# Side-chain replacements in a nanobody designed against gamma-glutamylcyclotransferase

A helical glutamate, with another glutamate on one side and a phenylalanine on the other, marked the site studied here on gamma-glutamylcyclotransferase from Persicimonas caeni. The binder was a nanobody, and both chains are numbered sequentially, without an antibody numbering scheme.

Target sequence: MTVRTEQMTRLFVYGTLRPSESRWPAIEEFVARAEPAKLEGFRMHALPEGYPAIEPGQGEVIGTLLHLEPALVVAALAKADQIEGYIEGSPDSLYERVVVDVGGADAYTYVYHPNRRDHLHTRGRLIESGDWLNRG

Starting binder: EVQLVESGGGVVQPGGSLRLSCAASGSLFRFTLMAWYRQAPGKQRELVALITKSGIEGSADSVKGRFTISRVNAKDTVYLQMNSLRPEDTALYYCYMRRFDDLTVFEYWGQGTLVTVSS

Predicted complex (target, then binder):
Amino acid sequence: MTVRTEQMTRLFVYGTLRPSESRWPAIEEFVARAEPAKLEGFRMHALPEGYPAIEPGQGEVIGTLLHLEPALVVAALAKADQIEGYIEGSPDSLYERVVVDVGGADAYTYVYHPNRRDHLHTRGRLIESGDWLNRG
Amino acid sequence: EVQLVESGGGVVQPGGSLRLSCAASGSLFRFTLMAWYRQAPGKQRELVALITKSGIEGSADSVKGRFTISRVNAKDTVYLQMNSLRPEDTALYYCYMRRFDDLTVFEYWGQGTLVTVSS
């Protein structure tokens, strides 16, 4: 049996990395195309620090599915990890990069690190729309 | 209007070198991804190499170590240095430019420059 190894090239973004948001310029150069998308089974809070965070829960999250240039994926993820404060294996990460299902396709996304759940629940404000761009 | 003009193609022996150039017109070059694609007879167009607006490079495995992409923003020009050329590198080489405006992708293609590698 021949197993084809494929690099994951999809990244679901829902906050400051969305097109036209504050961090988009840092990752735009790695993106081949982008499309509106939704992530089900997650809920979103606005944090007092000025950015959103998601965690598993009842709801849906509105965002953008980014299709990264395959030739640039390693550099793209390194940049996104830096922006999101993800360090593999670190309990001090701000966000954790995980694989989720977006409309039947696997994609990376950044969920708030589980060690920060108390901060999310005590200082965060639930965004009922699930959409950072419609956060009231 | 954006125009891309390739030059530098030609006939070369195996093991030889060529340098392709692509001059872009318009004010947007500094804000774009630039790339070279190629298409051999009977094959689909394929990426050869790309370079982002900040200078991050990527390339196809088939050309790694042999081809180098570079850009000079002051000249609105992207280059492809092609070394250790092989007969399978024979193709029409296209300059390519891409940018985003919100969710809209703007793509621009040159007419192509022919590279023939023959013994």
């Amino acid at each position: 049996m021949t197993v084809r190894t494929e690099q994951m090239t999809r990244l679901f973004v829902y906050g400051t990395l969305r097109p036209s948001e504050s961090r988009w310029p840092a990752i735009e150069e790695f993106v081949a195309r982008a499309e509106p998308a939704k992530l089900e089974g997650f809920r979103m809070h606005a944090l007092p620090e000025g950015y959103p965070a998601i965690e598993p829960g009842q709801g849906e999250v509105i965002g953008t599915l980014l299709h990264l240039e395959p030739a640039l994926v390693v550099a793209a993820l390194a940049k996104a990890d830096q922006i999101e404060g993800y360090i593999e294996g670190s309990p001090d990460s701000l966000y954790e990069r995980v694989v989720v299902d977006v409309g039947g396709a696997d994609a990376y996304t950044y969920v708030y690190h589980p060690n920060r759940r108390d901060h999310l629940h005590t200082r965060g404000r639930l965004i009922e729309s699930g959409d950072w761009l419609n956060r009231g | 209007e954006v125009q891309l003009v390739e030059s530098g193609g030609g006939v070369v022996q195996p093991g030889g070198s060529l340098r392709l150039s692509c001059a872009a017109s318009g004010s947007l070059f500094r804000f774009t991804l630039m790339a070279w694609y190629r298409q051999a007879p009977g094959k689909q167009r394929e990426l050869v190499a790309l370079i982002t607006k900040s200078g991050i490079e990527g390339s196809a495995d088939s050309v790694k170590g042999r081809f180098t992409i570079s850009r000079v923003n002051a000249k609105d020009t992207v280059y492809l240095q092609m070394n250790s050329l092989r007969p399978e590198d024979t193709a029409l080489y296209y300059c390519y430019m891409r940018r985003f405006d919100d969710l809209t992708v703007f793509e621009y293609w040159g007419q192509g420059t022919l590279v023939t590698v023959s013994s």

In the starting model, the binder's CDR2 loop hydrogen-bonded to that glutamate, Glu29, and covered the target's Phe30 and Leu72. CDR3 lay along the target's strand from Ala32 to Pro36. All structures and changes in binding were computed from a prediction of each variant's interface, and none was measured.

1. Once Thr52 to Arg and Glu57 to Phe were introduced in CDR2, the nanobody became a far weaker binder in the prediction. Thr52 had hydrogen-bonded to the target's Glu29 and rested against Leu72, which Glu57 only grazed. The variant could not be placed reliably. Arginine complements glutamate in charge, but may have been too long for a threonine's space.

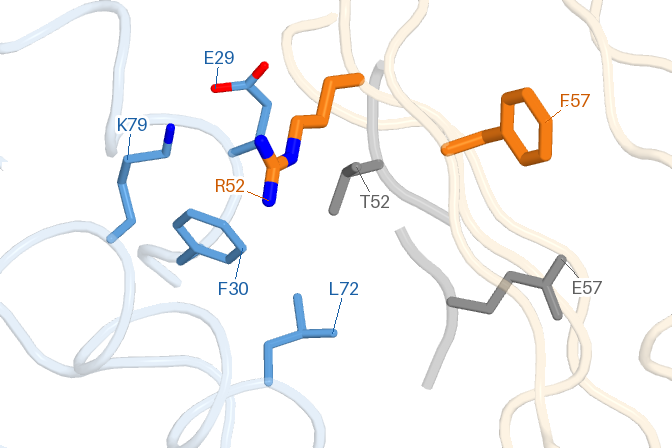
Thr52 to Arg and Glu57 to Phe near the target's Glu29, Phe30 and Leu72, with old side chains gray, new ones orange and target residues blue. Only one of the repeated predictions is pictured each time, with dashes for its possible hydrogen bonds; only those that persist from model to model count as bonds in the text.

2. The binder bearing Leu33 to Arg in CDR1 and Glu57 to Ser was predicted to underperform the running best, still the starting design, by a wide margin. Both original residues had made only glancing contact with the target's Leu72, and Leu33 also with Glu29. No dependable pose emerged, so the contacts could not explain the loss.

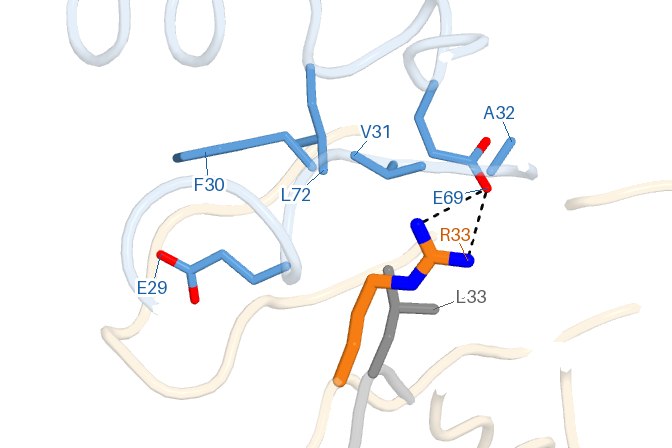
Leu33 to Arg near the target's Glu29, Glu69 and Leu72.

3. The replacements Glu57 to Phe and Phe100 to Arg roughly spared predicted affinity and were not kept. In CDR3, Phe100 had lain against the target's Trp24, Glu28, Val31 and Arg33. Arg100 instead formed a salt bridge with Glu28 and hydrogen bonds to the backbone of Val31 and Ala32, apparently trading aromatic packing for polar bonds. Phe57 still only grazed Leu72, and its tolerance here cast suspicion on Arg52 in design 1.

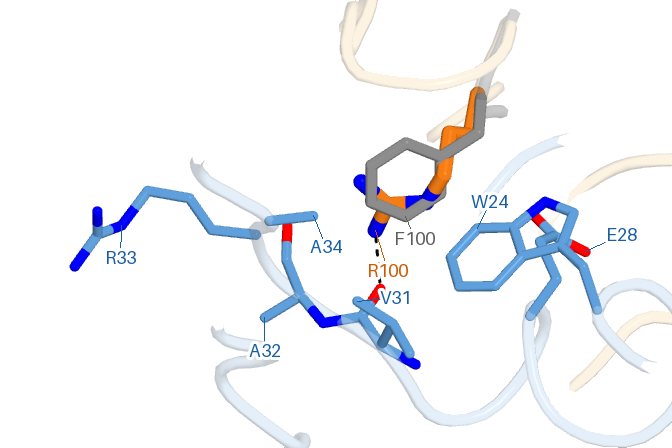
Phe100 to Arg near the target's Trp24, Glu28, Val31 and Ala32.

4. Thr52 to Val and Ser59 to Thr made predicted binding stronger, giving a new running best. Valine, lacking a hydroxyl, stayed against the target's Glu29 but lost the hydrogen bond and the Leu72 contact. Position 59 lost its faint touch on Ala71. Elsewhere, the binder's Thr32 settled against Glu28 and Glu29 and its Leu33 against Glu69, while Lys53 gave up its salt bridge to Glu28. The gain may have come from this closer seating of CDR1.

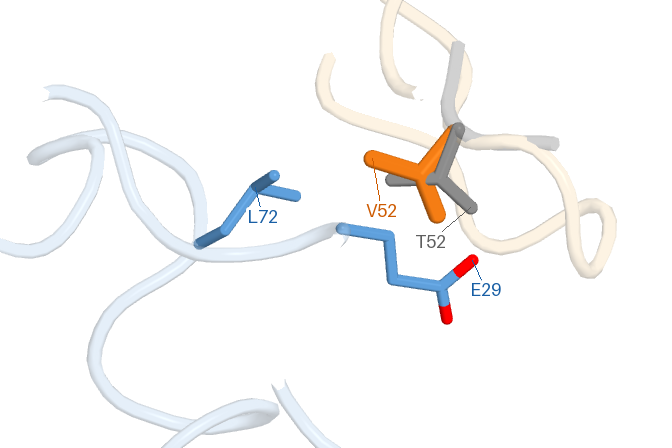
Thr52 to Val beside the target's Glu29 and Leu72.

5. Introducing Gly58 to Ser and Asp102 to Gly raised predicted binding, and both were carried forward. Ser58 brushed the target's Ala71 and Leu72, where glycine had made no steady contact. In CDR3, position 102 exchanged a light touch on Ser20 for one on Pro19. Such small changes did not explain the gain, although removing a negative charge near an acidic site may have helped.

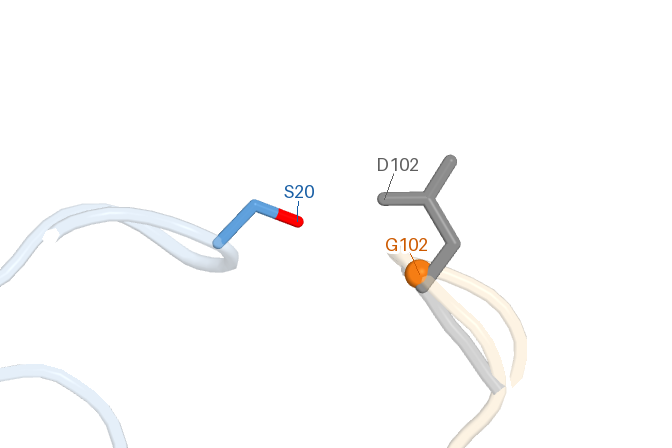
Asp102 to Gly near the target's Ser20.

6. Once Thr32 to Ala and Leu50 to Phe were introduced, the nanobody became a much weaker binder in the model. Ala32 in CDR1 no longer reached the target's Glu28 and Glu29. Phe50 in CDR2 kept leucine's contact with Leu72 but not with Glu69, which the binder's Leu33 also left. Either the shorter side chain or the bulkier ring could have loosened the fit.

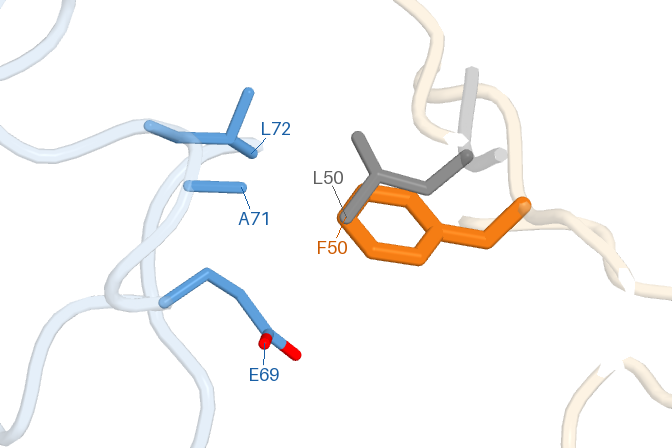
Leu50 to Phe near the target's Glu69, Ala71 and Leu72.

7. The binder bearing Leu33 to Ile and Ile56 to Tyr fell far short of the running best in predicted binding. Ile33 preserved the contact with the target's Glu69. Tyr56, however, lay against Leu72 and Ala75, abandoning the Phe30 ring that isoleucine had covered. Losing that hydrophobic pairing was a plausible cause, though the branching of Ile33 could also have mattered.

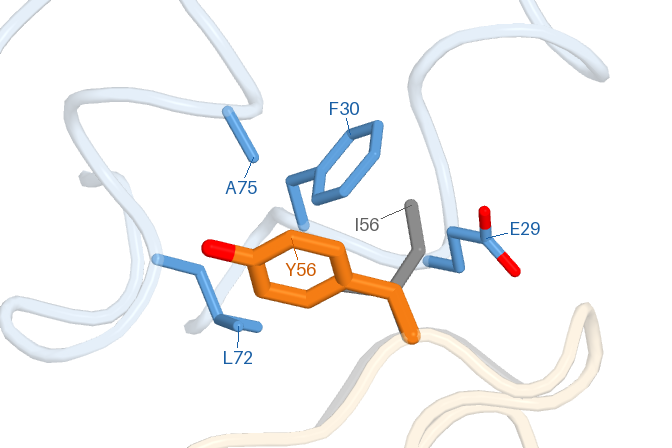
Ile56 to Tyr near the target's Phe30, Leu72 and Ala75.

8. The replacements Thr32 to His and Ser58 to Leu severely compromised predicted affinity. His32 kept threonine's contacts with the target's Glu28 and Glu29 and added a hydrogen bond to Glu28, while Leu58 pressed more firmly on Ala71. Yet the binder's Leu33 lost Glu69. The local contacts gave little reason for so large a decline, but the larger side chains may have shifted the loops.

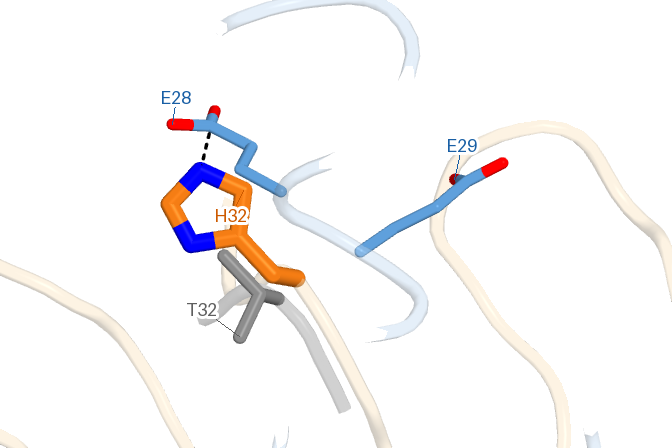
Thr32 to His beside the target's Glu28 and Glu29.

9. Leu33 to Pro and Ser54 to Ala made predicted binding far weaker. Leu33 had rested on the target's Glu69, and Ser54 had hydrogen-bonded to Glu29 through both side chain and backbone. The model found no trustworthy placement for the variant. Alanine lacks serine's hydroxyl and proline constrains the backbone, so either could have been responsible.

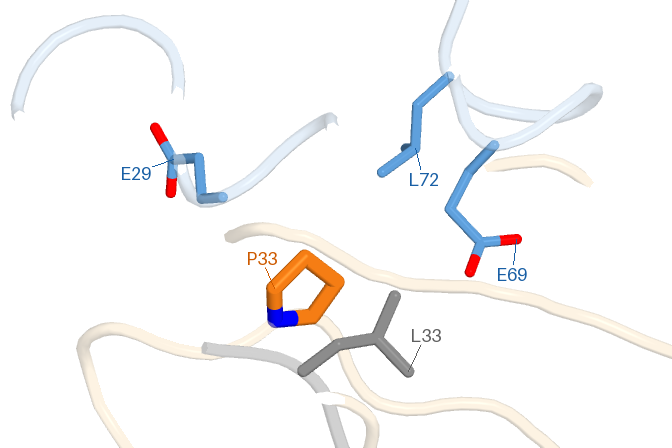
Leu33 to Pro near the target's Glu29, Glu69 and Leu72.

10. Introducing Val52 to Thr and Val105 to Ala left predicted binding about intact, and the running best stood. Threonine recovered its hydrogen bond to the target's Glu29 and its contact with Leu72, but the binder's Leu33 lost Glu69. Position 105 in CDR3 skimmed the target's Ala32 with either residue. Position 52 thus seemed to accept both of these similarly shaped side chains.

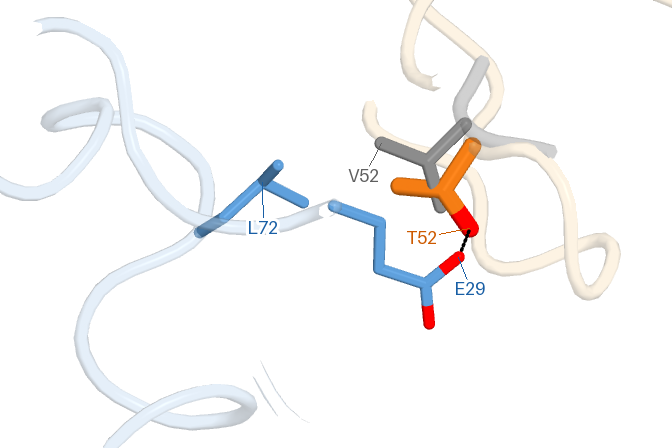
Val52 to Thr beside the target's Glu29 and Leu72.

11. Once Thr32 to Ala and Arg98 to Lys were introduced, the nanobody was modelled as a far weaker binder. Lys98 in CDR3 kept the salt bridge to the target's Glu69 and hydrogen-bonded to the Val31 backbone, but lacked arginine's packing against the target's Ala32. The binder's Leu50 lost Glu69, and Lys53 lost its backbone bond to Glu29. As in design 6, alanine at position 32 let go of Glu28 and Glu29, making it a shared but unproven suspect.

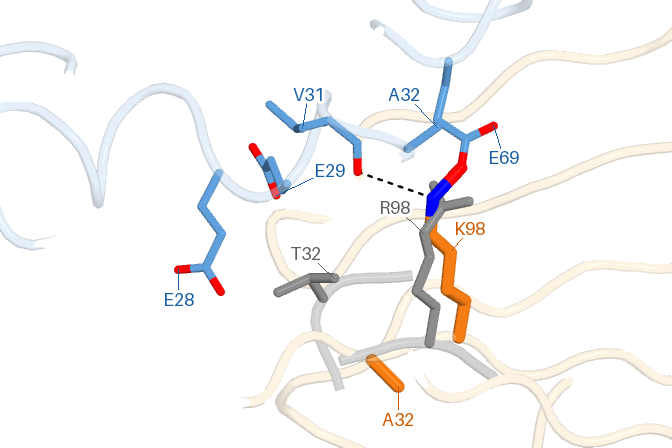
Arg98 to Lys and Thr32 to Ala near the target's Glu28, Glu29, Val31 and Glu69.

12. The binder bearing Leu28 to Ile and Leu103 to Ile was predicted to perform like the running best and was set aside. Position 28 in CDR1 had no lasting target contact in either form. In CDR3, Ile103 retained the target's Ala34 and Pro36, gave up Pro19, and added Glu35 and Thr64. This largely nonpolar patch appeared to accommodate either isomer.

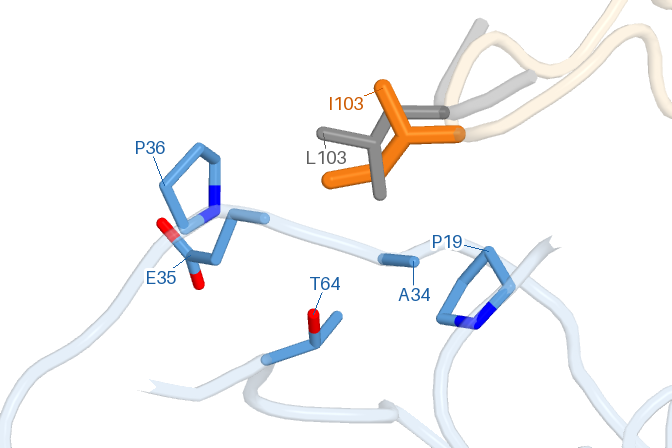
Leu103 to Ile near the target's Pro19, Ala34, Glu35, Pro36 and Thr64.

13. The replacements Val52 to His and Val105 to Phe sharply compromised predicted affinity. Val52 had sat against the target's Glu29, while Val105 had scarcely reached Ala32. With rings at both positions, the binder's placement became uncertain. Together with design 1, this suggested limited room at position 52, although Phe105 could not be excluded as the cause.

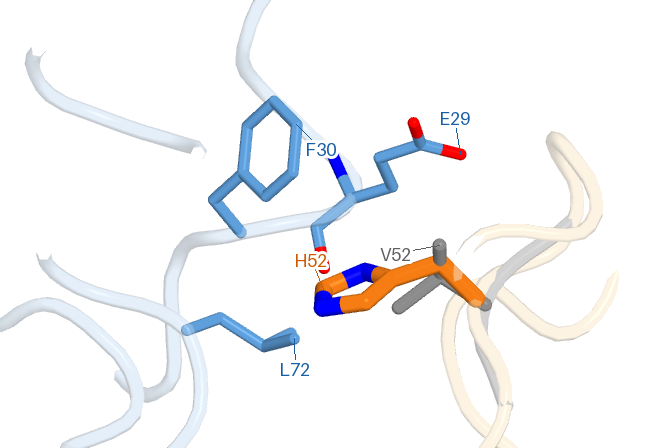
Val52 to His, laid onto the earlier design's pose, near the target's Glu29, Phe30 and Leu72.

14. Phe29 to Ala, Val52 to Thr and Leu103 to Ile made predicted binding stronger, and all three entered the running best. Thr52 regained the target's Leu72 and its hydrogen bond to Glu29. Ile103 reached Glu35 and Thr64 while keeping Pro19, Ala34 and Pro36, and the binder's Arg98 gained a hydrogen bond to the Val31 backbone. The binder's position 29, in CDR1, made no steady contact before or after. Since Thr52 and Ile103 had each appeared in a neutral design, the gain may have required their combination or an indirect effect of Ala29.

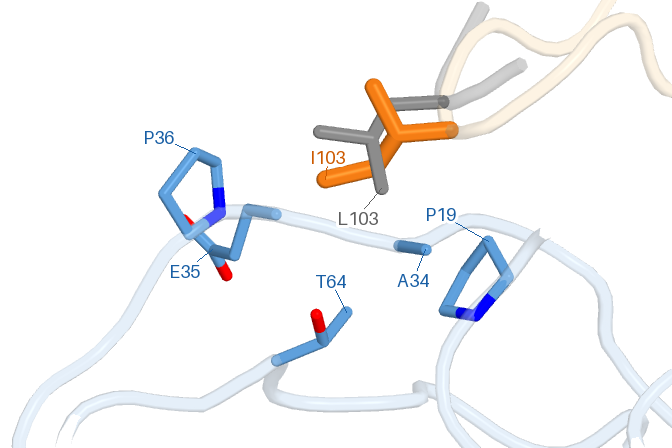
Leu103 to Ile among the target's Pro19, Ala34, Glu35, Pro36 and Thr64.

15. Introducing Leu33 to Met, Thr52 to Gly and Phe100 to Ser lowered predicted binding. Met33 only grazed the target's Glu29 and Glu69, and Gly52 lost the Glu29 hydrogen bond and the Leu72 contact. Ser100 retained just a trace of phenylalanine's contact with Trp24 and none with Val31 or Arg33. New contacts elsewhere, including a salt bridge from the binder's Lys53 to Glu28, apparently could not offset the thinner packing.

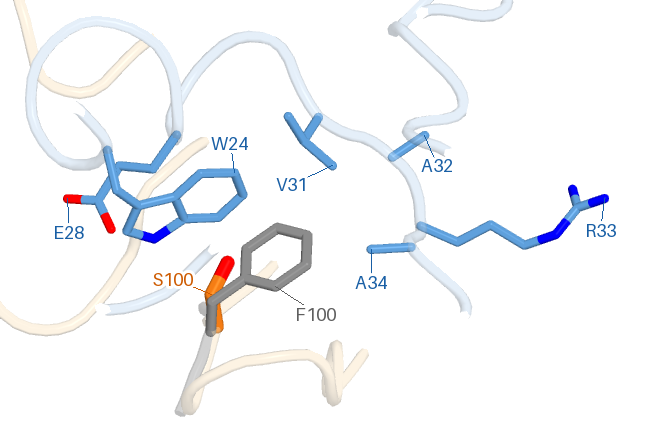
Phe100 to Ser near the target's Trp24, Val31 and Arg33.

Design 14 was the best overall, with a confidently modelled interface and far stronger predicted binding than the start. It carried Phe29 to Ala, Gly58 to Ser, Ser59 to Thr, Asp102 to Gly and Leu103 to Ile, with position 52 back at threonine.

Final binder: EVQLVESGGGVVQPGGSLRLSCAASGSLARFTLMAWYRQAPGKQRELVALITKSGIESTADSVKGRFTISRVNAKDTVYLQMNSLRPEDTALYYCYMRRFDGITVFEYWGQGTLVTVSS

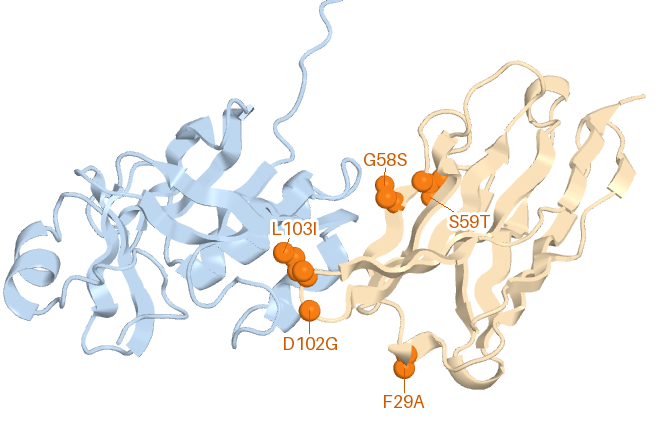
The final complex, with the target pale blue, the binder pale orange and side chains differing from the start as orange spheres.

The predictions favored a binder that enclosed the target's Glu29 with compact side chains: threonine at position 32, threonine or valine at 52, and serine at 54, with backbone hydrogen bonds from 53 and 54. They favored leucines at 33 and 50 against the target's Glu69, with Leu50 also covering Leu72, and isoleucine at 56 against Phe30. In CDR3, the preferred design used Arg98 to pair with Glu69, Phe100 to cover Trp24, and a branched aliphatic residue at 103 for the patch around Ala34 and Pro36. Arginine was also tolerated at 100.

Because replacements always came in groups, the cautions apply to combinations. The predictions went against designs with large residues or glycine at 52, aromatic rings at 50 or 56, or substitutes for Thr32, Leu33, Ser54 or Arg98. Overall, they favored a close fit around the target's glutamates over added bulk or charge.